A binder for this site on a plant leucine-rich repeat N-terminal domain-containing protein faced a mixed chemical problem. The surface was made mostly of loops, with a short stretch each of strand and helix, and it interspersed aliphatic and aromatic side chains with serines, aspartates and exposed backbone. Covering the nonpolar groups would release water, but any polar group covered along with them would need a new hydrogen-bonding partner.

Target sequence: MEHVFKIGTSFPSGSLTYVDLSDNSFTSGIQQISVGTLERVVYLNLSHNLQEGQLPTSIEKLKALQSLDLSYNKFGFGLVEALANLSHLETLKLQRNQFTGRIPAEFLNLKNLKGLDLSDNLLVGEILAGKPLSDFPQSCFTGNTGLCGKPLSPCKS

Starting binder, a 66-residue helical minibinder: MESEQKKLIKGTKGKSLRESIKYIIKEAPDADRQDLLDYLKLLGAFQFGASLEETEKIFEKLWKQR

Predicted complex (target, then binder):
Amino acid sequence: MEHVFKIGTSFPSGSLTYVDLSDNSFTSGIQQISVGTLERVVYLNLSHNLQEGQLPTSIEKLKALQSLDLSYNKFGFGLVEALANLSHLETLKLQRNQFTGRIPAEFLNLKNLKGLDLSDNLLVGEILAGKPLSDFPQSCFTGNTGLCGKPLSPCKS
Amino acid sequence: MESEQKKLIKGTKGKSLRESIKYIIKEAPDADRQDLLDYLKLLGAFQFGASLEETEKIFEKLWKQR
């Protein structure tokens, strides 16, 4: 019996809940992800592409999102605080980009976050104390020479 | 293992947006229509820089012809 080729994964059945666009050469498109097409998506993987520019604040419209992987791209500018409005977010992988600025204080609002990787960016300033950020090991923050505070070396010099 | 979505994207290499939509409709005959449309809107945006509306118009025409 041949296997039926399925695009979506059910959650509920017949809804696109799993999207894997990783390992391509996509340079754009992220601006359009919120226009009524991805609101049911639970898992979004866009890792290993050539995405650049600022992550749009419209990312907050992906209300069902539990896993977001944007790692290994060329995203720049600051981390948008809109990411903290993804109240169901459990995993956030942003490593190996060009994100700048501070880790937004709003990230302390991500109460379901249990996987984080911000390593190898251009982030600066103090990692704010408090859950969930305080639960993550040093490896989640390394490769940001301007970052300081636990679990990294203390701020100042 | 490679996901079904990755296999579909690989099959679109060198194709236009219209050719890619036609190909994917053919390769996923049992896919839910709305799921397929939503996926194609993403592919159109990311791979081709197409608007969601442009992709939907092409899909509707090709879906009727399948």
């Amino acid at each position: 019996m041949e296997h039926v080729f399925k695009i979506g994964t059910s959650f509920p059945s017949g809804s696109l809940t799993y999207v894997d666009l990783s390992d391509n050469s996509f340079t754009s498109g992220i601006q359009q992800i919120s226009v009524g097409t991805l609101e049911r998506v639970v898992y979004l993987n866009l890792s290993h592409n050539l995405q650049e520019g600022q992550l749009p604040t419209s990312i907050e419209k992906l209300k069902a999102l539990q896993s977001l992987d944007l790692s290994y791209n060329k995203f720049g500018f600051g981390l948008v605080e809109a990411l903290a409005n993804l109240s169901h977010l459990e995993t956030l992988k942003l490593q190996r980009n060009q994100f700048t600025g501070r880790i937004p204080a709003e990230f302390l609002n991500l109460k379901n976050l249990k996987g984080l990787d911000l390593s190898d960016n251009l982030l600066v300033g103090e990692i704010l104390a408090g859950k969930p950020l305080s639960d993550f090991p040093q490896s989640c923050f390394t490769g940001n020479t301007g970052l300081c505070g636990k679990p990294l070396s203390p701020c100042k010099s | 293992m490679e996901s079904e979505q990755k296999k579909l994207i690989k099959g679109t290499k060198g194709k236009s947006l219209r050719e890619s939509i036609k190909y994917i409709i053919k390769e996923a005959p049992d896919a839910d229509r709305q799921d397929l449309l939503d996926y194609l809107k993403l592919l159109g945006a990311f791979q081709f820089g197409a608007s969601l509306e442009e992709t939907e118009k092409i899909f509707e025409k090709l879906w009727k012809q399948r």

All structures and effects described here were computed, and none was confirmed by experiment. Each variant was built on, and compared with, the best design so far, called the template. Mutations always refer to the binder.

The starting design met the target mainly through its first and third helices. The first lay along the target's Phe5, Ile7 and the stretch from Tyr18 to Asp23, while the third ran from the target's Gly14 to Leu16 loop across to Phe26 and its neighbours.

With F46N and Q47P, the binder was predicted to bind far less tightly. In the third helix, Phe46 had rested against the target's Leu21, Phe26, Ser28, Gly29, Ile30, Ile33 and Leu46. Asn46 kept only Phe26 and hydrogen-bonded to Ser28, and the pose shifted. Pro47 touched the target's Phe26 as Gln47 had, but proline lacks the backbone NH that a helix uses. Lost nonpolar burial and helix distortion could both have contributed.

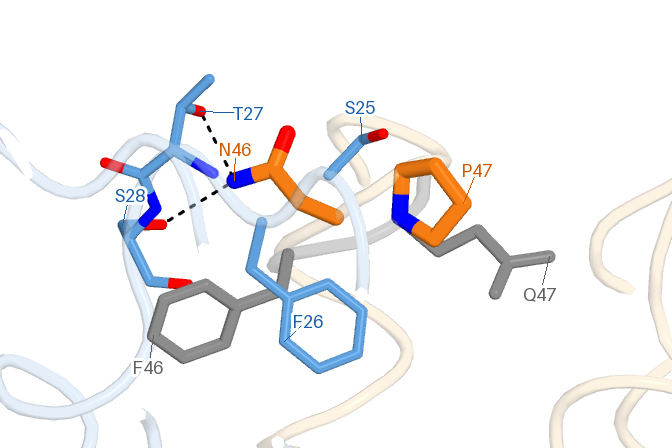
F46N and Q47P near the target's Phe26 and Ser28, with the old binder laid onto the new pose, old side chains in gray, new ones in orange and target residues in blue. Throughout, dashed lines are the polar contacts of just the one model drawn; the description keeps to bonds found in a majority of the models.

Following Q5L and L8Y, predicted binding was greatly reduced. In the first helix, Gln5 had hydrogen-bonded to the backbone of the target's Tyr18 and Asp20, which a leucine side chain cannot do, and Leu5 leaned on the target's Leu21 instead. Leu8 had covered the target's Phe5 and Ile7, whereas Tyr8 found no stable partner. The binder's Asp35 also lost its bond to the backbone of the target's Leu16.

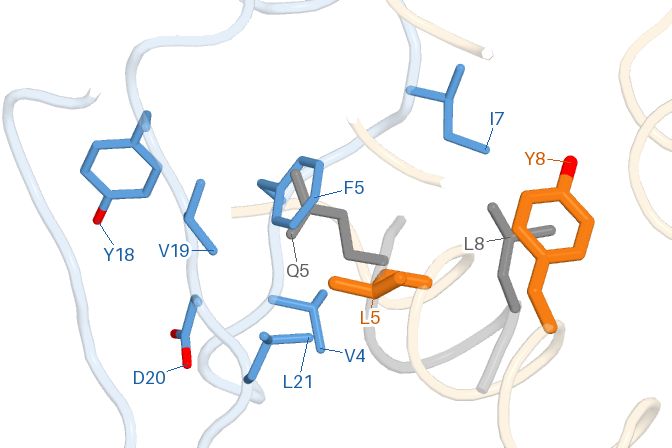
Q5L and L8Y near the target's Phe5, Ile7, Tyr18, Asp20 and Leu21.

The computed verdict on the K6N and F46L variant was detrimental. Lys6, in the first helix, had lain against the target's Asp20, hydrogen-bonded to Ser22 and formed a salt bridge with Asp23. The shorter, neutral Asn6 bonded only to the Ser22 backbone. Leu46 remained nonpolar but reached just the target's Phe26, Gly29 and Ile33, so either the missing charge or the smaller footprint might have been responsible.

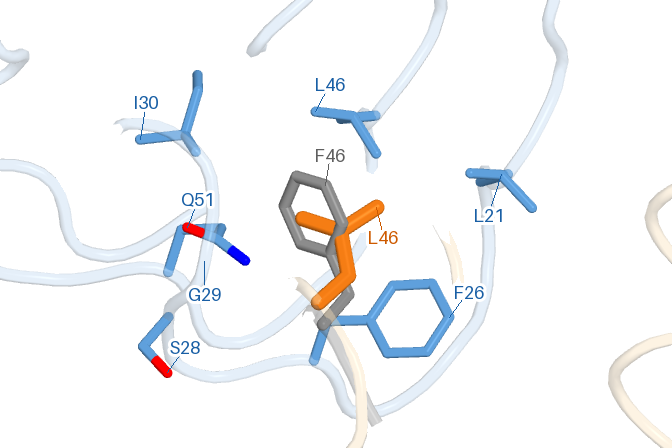
F46L among the target's Leu21, Phe26, Gly29 and Ile30.

With Q5V and A50N, the binder appeared much weaker in the model. Val5 gave up the glutamine's backbone hydrogen bonds and only grazed the target's Ile7, and the bond from the binder's Asp35 to the target's Leu16 was again lost. Loop position 50 remained at the fringe of the target's Gln32, making position 5 the likelier cause.

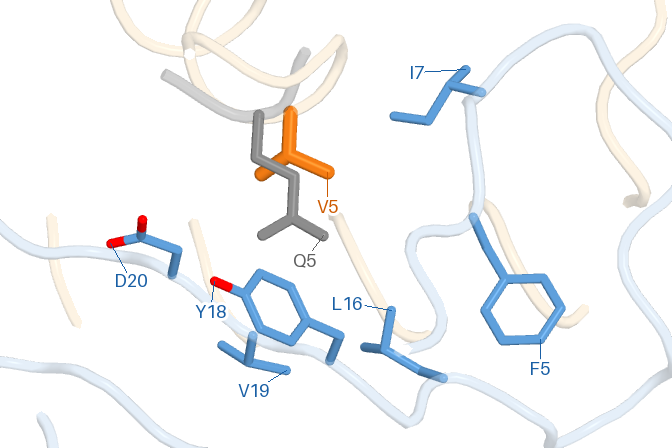
Q5V near the target's Ile7, Tyr18 and Asp20.

Following E4Y and F46T, predicted binding fell sharply, and no reliable pose emerged. Glu4, in the first helix, had lain against the target's Phe5. Threonine is much smaller and more polar than phenylalanine and probably could not cover the same patch, although there were no dependable new contacts to test that reading.

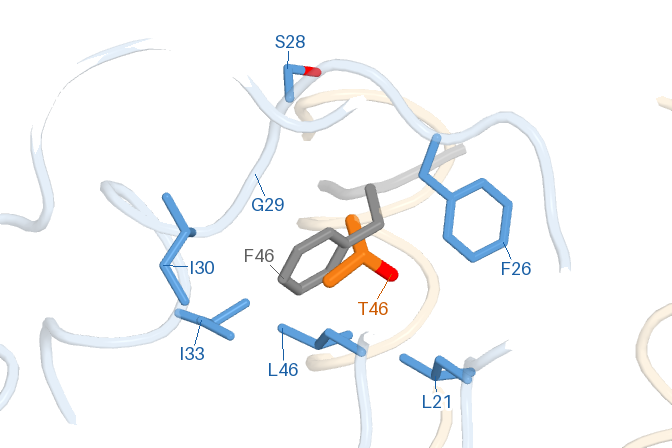
F46T with the target's Leu21, Phe26, Ile30 and Ile33.

The I24T, L42Q and F46W variant was predicted to be strongly detrimental, and its placement on the target was uncertain. Ile24, in the second helix, had made no lasting target contact, while Leu42, in the third, had nestled against the target's Val19 and Leu38. A polar amide there, an oversized ring at position 46 or a disturbed binder fold were all possible explanations.

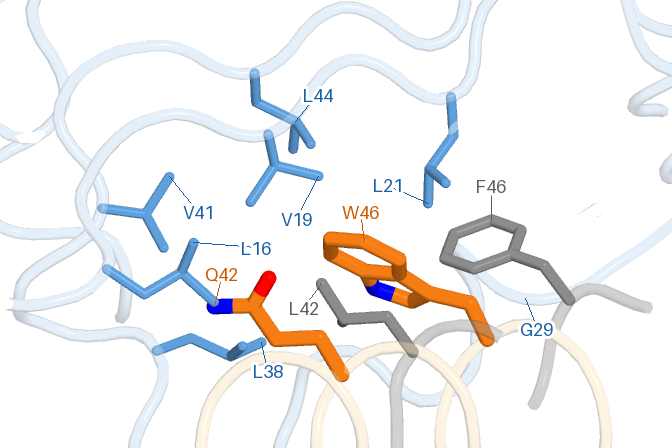
F46W and L42Q with the target's Val19, Leu21, Gly29 and Leu38.

With L36F, D38T and Y39E, all in the third helix, the binder was expected to hold far less tightly. Leu36 and Tyr39 had both rested on the target's Ile7, which Phe36 only skimmed. Thr38 settled against the target's Leu16, and Glu39 reached its Phe5, Lys6 and Ile7, bonding to the backbone of Ile7 and Gly8. However, the pose shifted, and the binder's Gln5 lost its bond to the target's Tyr18. The new contacts apparently did not repay those displaced.

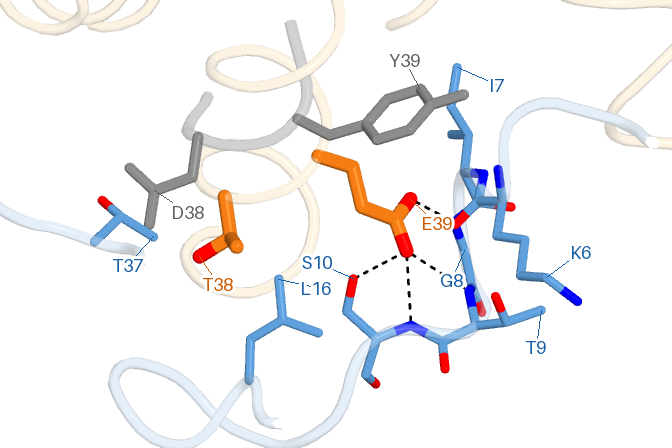
Y39E and D38T near the target's Lys6, Ile7, Gly8 and Leu16.

Following Q5M and K6Q, modelled binding was reduced. Met5 had roughly the reach of glutamine but no amide, and it merely brushed the target's Ile7 and Asp20. Gln6 hydrogen-bonded to the target's Asp20 and Ser22 but could not form the salt bridge with Asp23. Similar size was seemingly not enough to replace the original polar chemistry.

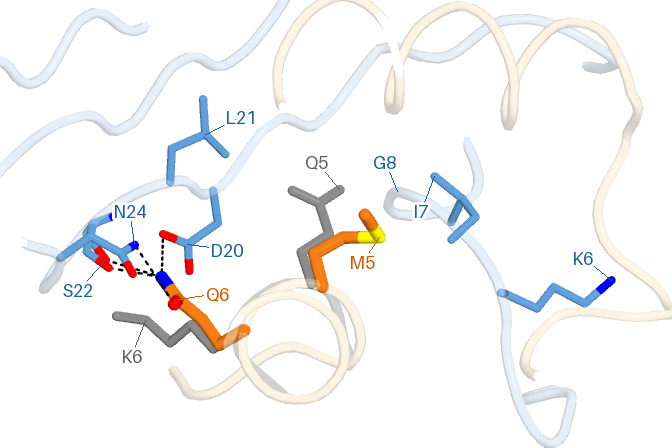
K6Q and Q5M near the target's Ile7, Asp20 and Ser22.

For the Q5L, L8Q and E27D variant, the computed verdict was a large loss. Leu5 again traded backbone hydrogen bonds for contact with the target's Leu21, and Gln8 let go of its Phe5 and Ile7. In the second helix, Asp27 lost the marginal contact that Glu27 had made with the target's Phe5. The pose moved and the binder's Asp35 lost its bond to the target's Leu16, suggesting that the first helix helped to position the third.

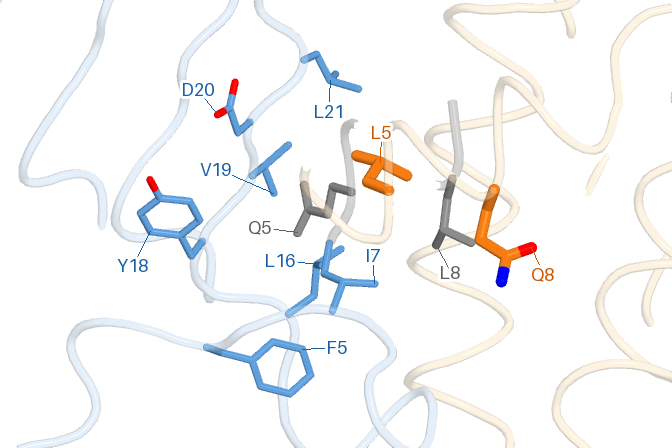
Q5L and L8Q near the target's Phe5, Ile7, Tyr18 and Leu21.

With L8K, I9Q and F46N, the binder was predicted to bind far more weakly and could not be placed with confidence. Leu8 had covered the target's Phe5 and Ile7, Ile9 its Leu21, and Phe46 the patch around its Phe26. Making all three charged or polar presumably left little incentive to bury those surfaces.

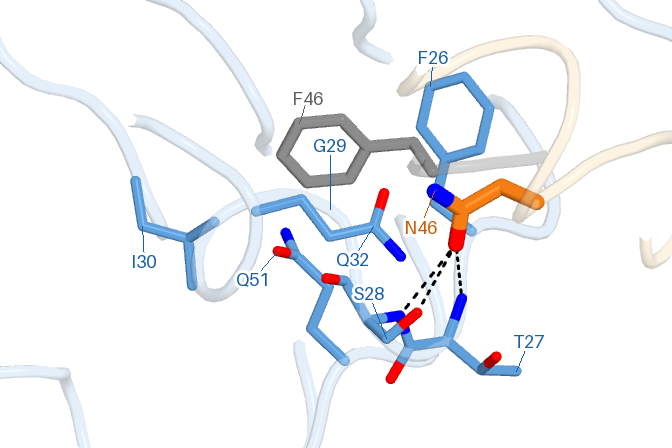
F46N with the target's Phe26, Ser28, Gly29 and Ile30.

Following Y39F and L42I, predicted binding was enhanced, and this variant became the template. Ile42 kept the leucine's contacts with the target's Val19 and Leu38 and added Leu21 and Ile33. Phe39, lacking the tyrosine hydroxyl, came away from the target's Ile7 and lay only lightly against Leu16. The contacts suggested that isoleucine's branching suited this aliphatic surface better, though neither mutation was tried alone.

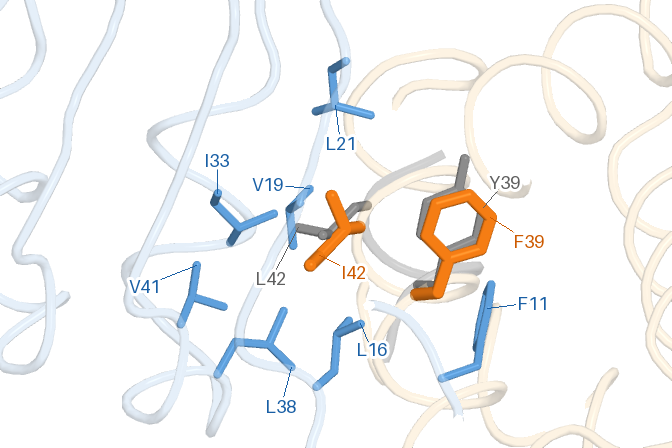
L42I and Y39F near the target's Leu16, Val19, Leu21, Ile33 and Leu38.

The D38G, I42V and F46Q variant was judged strongly detrimental in the prediction and gave no trustworthy pose. In the new template, Asp38 had lain against the target's Leu16 and Leu38. Glycine removed that side chain and tends to loosen helices, valine trimmed position 42, and glutamine made position 46 polar. Together they probably stripped much of the third helix's binding face.

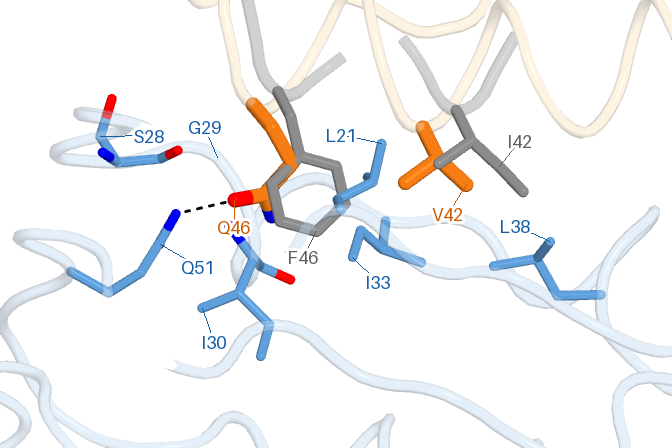
F46Q and I42V with the target's Leu21, Ile30, Ile33 and Leu38.

With E4L and F46L, the binder was modelled as binding less tightly. Glu4 had no persistent contact in this template, and Leu4 gained one with the target's Ile7. Leu46 kept the target's Leu21, Phe26 and Gly29 but lost Ser28, Ile30, Ile33 and Leu46. The gain at the edge apparently failed to offset the loss of the broad, flat ring.

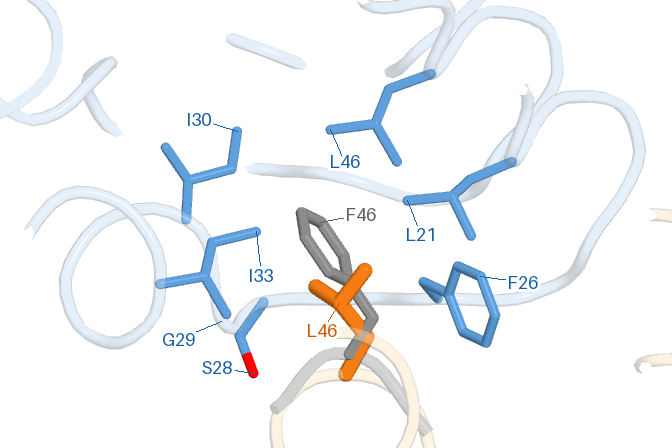
F46L among the target's Leu21, Phe26, Gly29, Ile30 and Ile33.

Following A45T, Q47A and G49Q, computed binding was enhanced, and all three were carried forward. In the third helix, Thr45 added the target's Gly29 to the Gln32 contact made by alanine, while Ala47 still touched the target's Phe26, so a long side chain seemed unnecessary there. In the next loop, Gln49 grazed the target's Ser28 rather than Gln32, and the binder's Ile42 lost the target's Ile33. These modest changes did not clearly explain the gain.

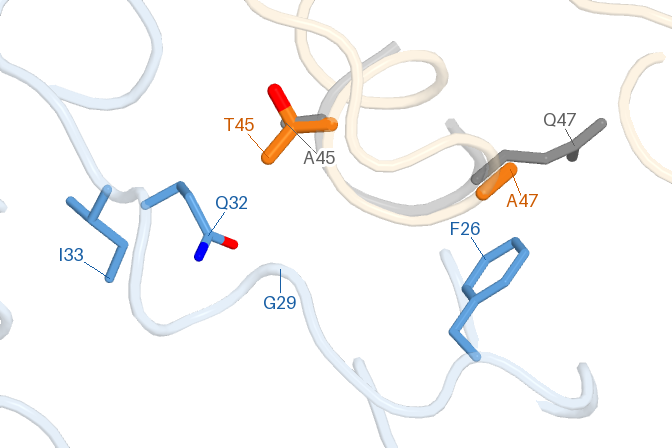
A45T and Q47A beside the target's Phe26, Gly29, Gln32 and Ile33.

On this updated template, the predicted verdict on E4L and F46L was strongly detrimental. Leu4 extended the glutamate's contact with the target's Phe5 to its Lys6 and Ile7. Leu46 held the target's Phe26 and Gly29 and picked up Ile33, but surrendered Leu21, Ser28, Ile30 and Leu46. The pair thus lost ground in both backgrounds, consistent with leucine being too small for this patch.

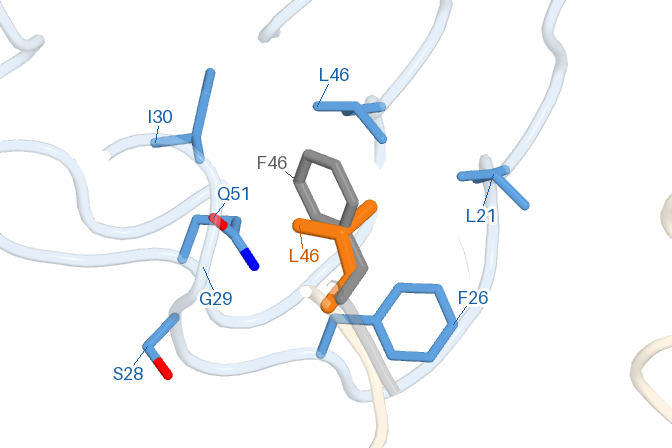
F46L among the target's Leu21, Phe26, Ser28, Gly29 and Ile30.

With K7R and L52E, the binder was predicted to bind more tightly, and both mutations entered the template. In the fourth helix, Leu52 had scarcely reached the target's Ser34 and Thr37. Glu52 lay against the target's Ile33 and Ser34, hydrogen-bonding to the Ser34 backbone and to the side chains of Ser34 and Thr37. The binder's Phe46 also gained the target's Gln51. Neither Lys7 nor Arg7 engaged the target steadily, so pairing a carboxylate with this hydroxyl-rich edge was the likelier source of the gain.

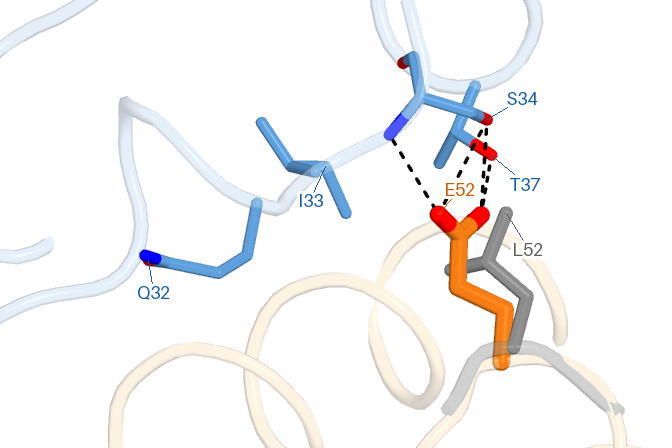
L52E beside the target's Ile33, Ser34 and Thr37.

Following Q5Y and I42R, predicted binding dropped steeply. Tyr5 touched the target's Phe5 but abandoned the glutamine's packing on Ile7 and Tyr18 and its backbone bonds. Arg42 bonded to the backbone of the target's Leu16 and Thr37 and kept Val19 and Leu38, but lost Leu21 and brought a charge onto a nonpolar surface. The pose shifted, and the binder's Lys6 lost its salt bridge with the target's Asp23. Either mutation could have dislodged it.

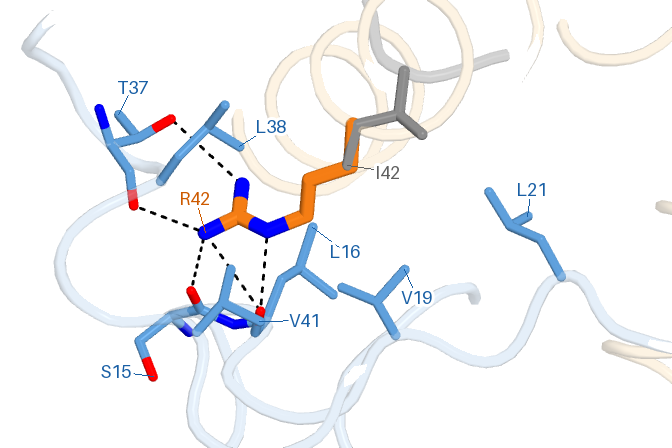
I42R near the target's Leu16, Val19, Leu21, Thr37 and Leu38.

The A31S and E52D variant drew a strongly detrimental computed verdict. Asp52 still bonded to the target's Ser34 and Thr37 side chains but, being one methylene shorter, lost the packing on Ile33 and Ser34 and the backbone bond. In a loop, Ser31 lost the alanine's faint contact with the target's Ile7. The pose moved and the binder's Ile42 left the target's Leu21, suggesting that reach mattered at position 52 as well as charge, although A31S may have contributed.

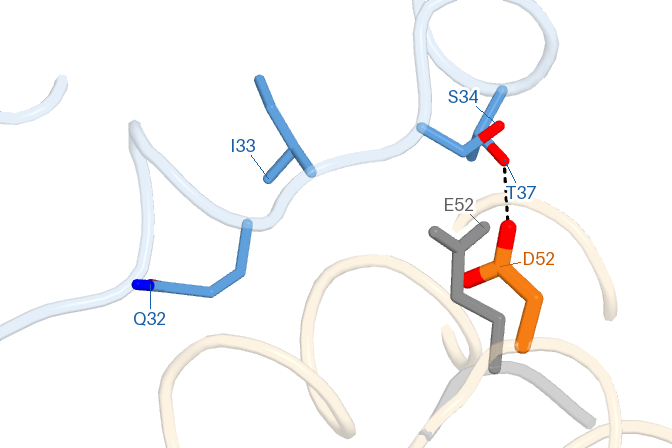
E52D beside the target's Ile33, Ser34 and Thr37.

The best design overall carried K7R, Y39F, L42I, A45T, Q47A, G49Q and L52E. It was predicted to bind far better than the starting design, with a confidently modelled interface.

Final sequence: MESEQKRLIKGTKGKSLRESIKYIIKEAPDADRQDLLDFLKILGTFAFQASEEETEKIFEKLWKQR

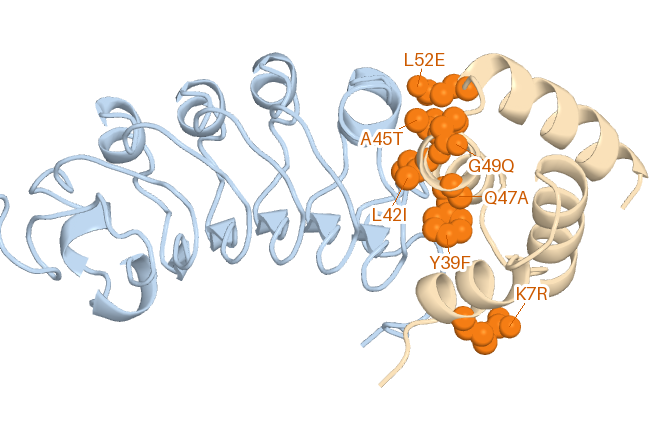
The whole final complex, with the target in pale blue, the binder in pale orange and side chains that differ from the start as orange spheres.

Because mutations were always combined, the preferences at single positions remained inferences. The predictions favored a nonpolar centre on the binder's third helix, with Phe46 spread over the target's Leu21, Phe26, Ile30 and Ile33, and Ile42 against its Val19, Leu21 and Leu38. The binder's Phe39, Thr45 and Ala47 bordered this centre, meeting the target's Ile7, Gln32 and Phe26, respectively, in the final model. Around it, the predictions favored polar side chains of the right length: Gln5 for the backbone of the target's Tyr18 and Asp20, Lys6 for its Ser22 and Asp23, and Glu52 for its Ser34 and Thr37. The binder's Asp35, never mutated, held the backbone of the target's Ser15 and Leu16.

The predictions disfavored variants that made binder position 46 smaller, more polar or bulkier, made position 42 polar or charged, replaced Leu8 with a polar or charged residue, removed the amide at position 5 or the charge at position 6, or shortened Glu52. New contacts were of little predicted use when they came at the cost of these anchors.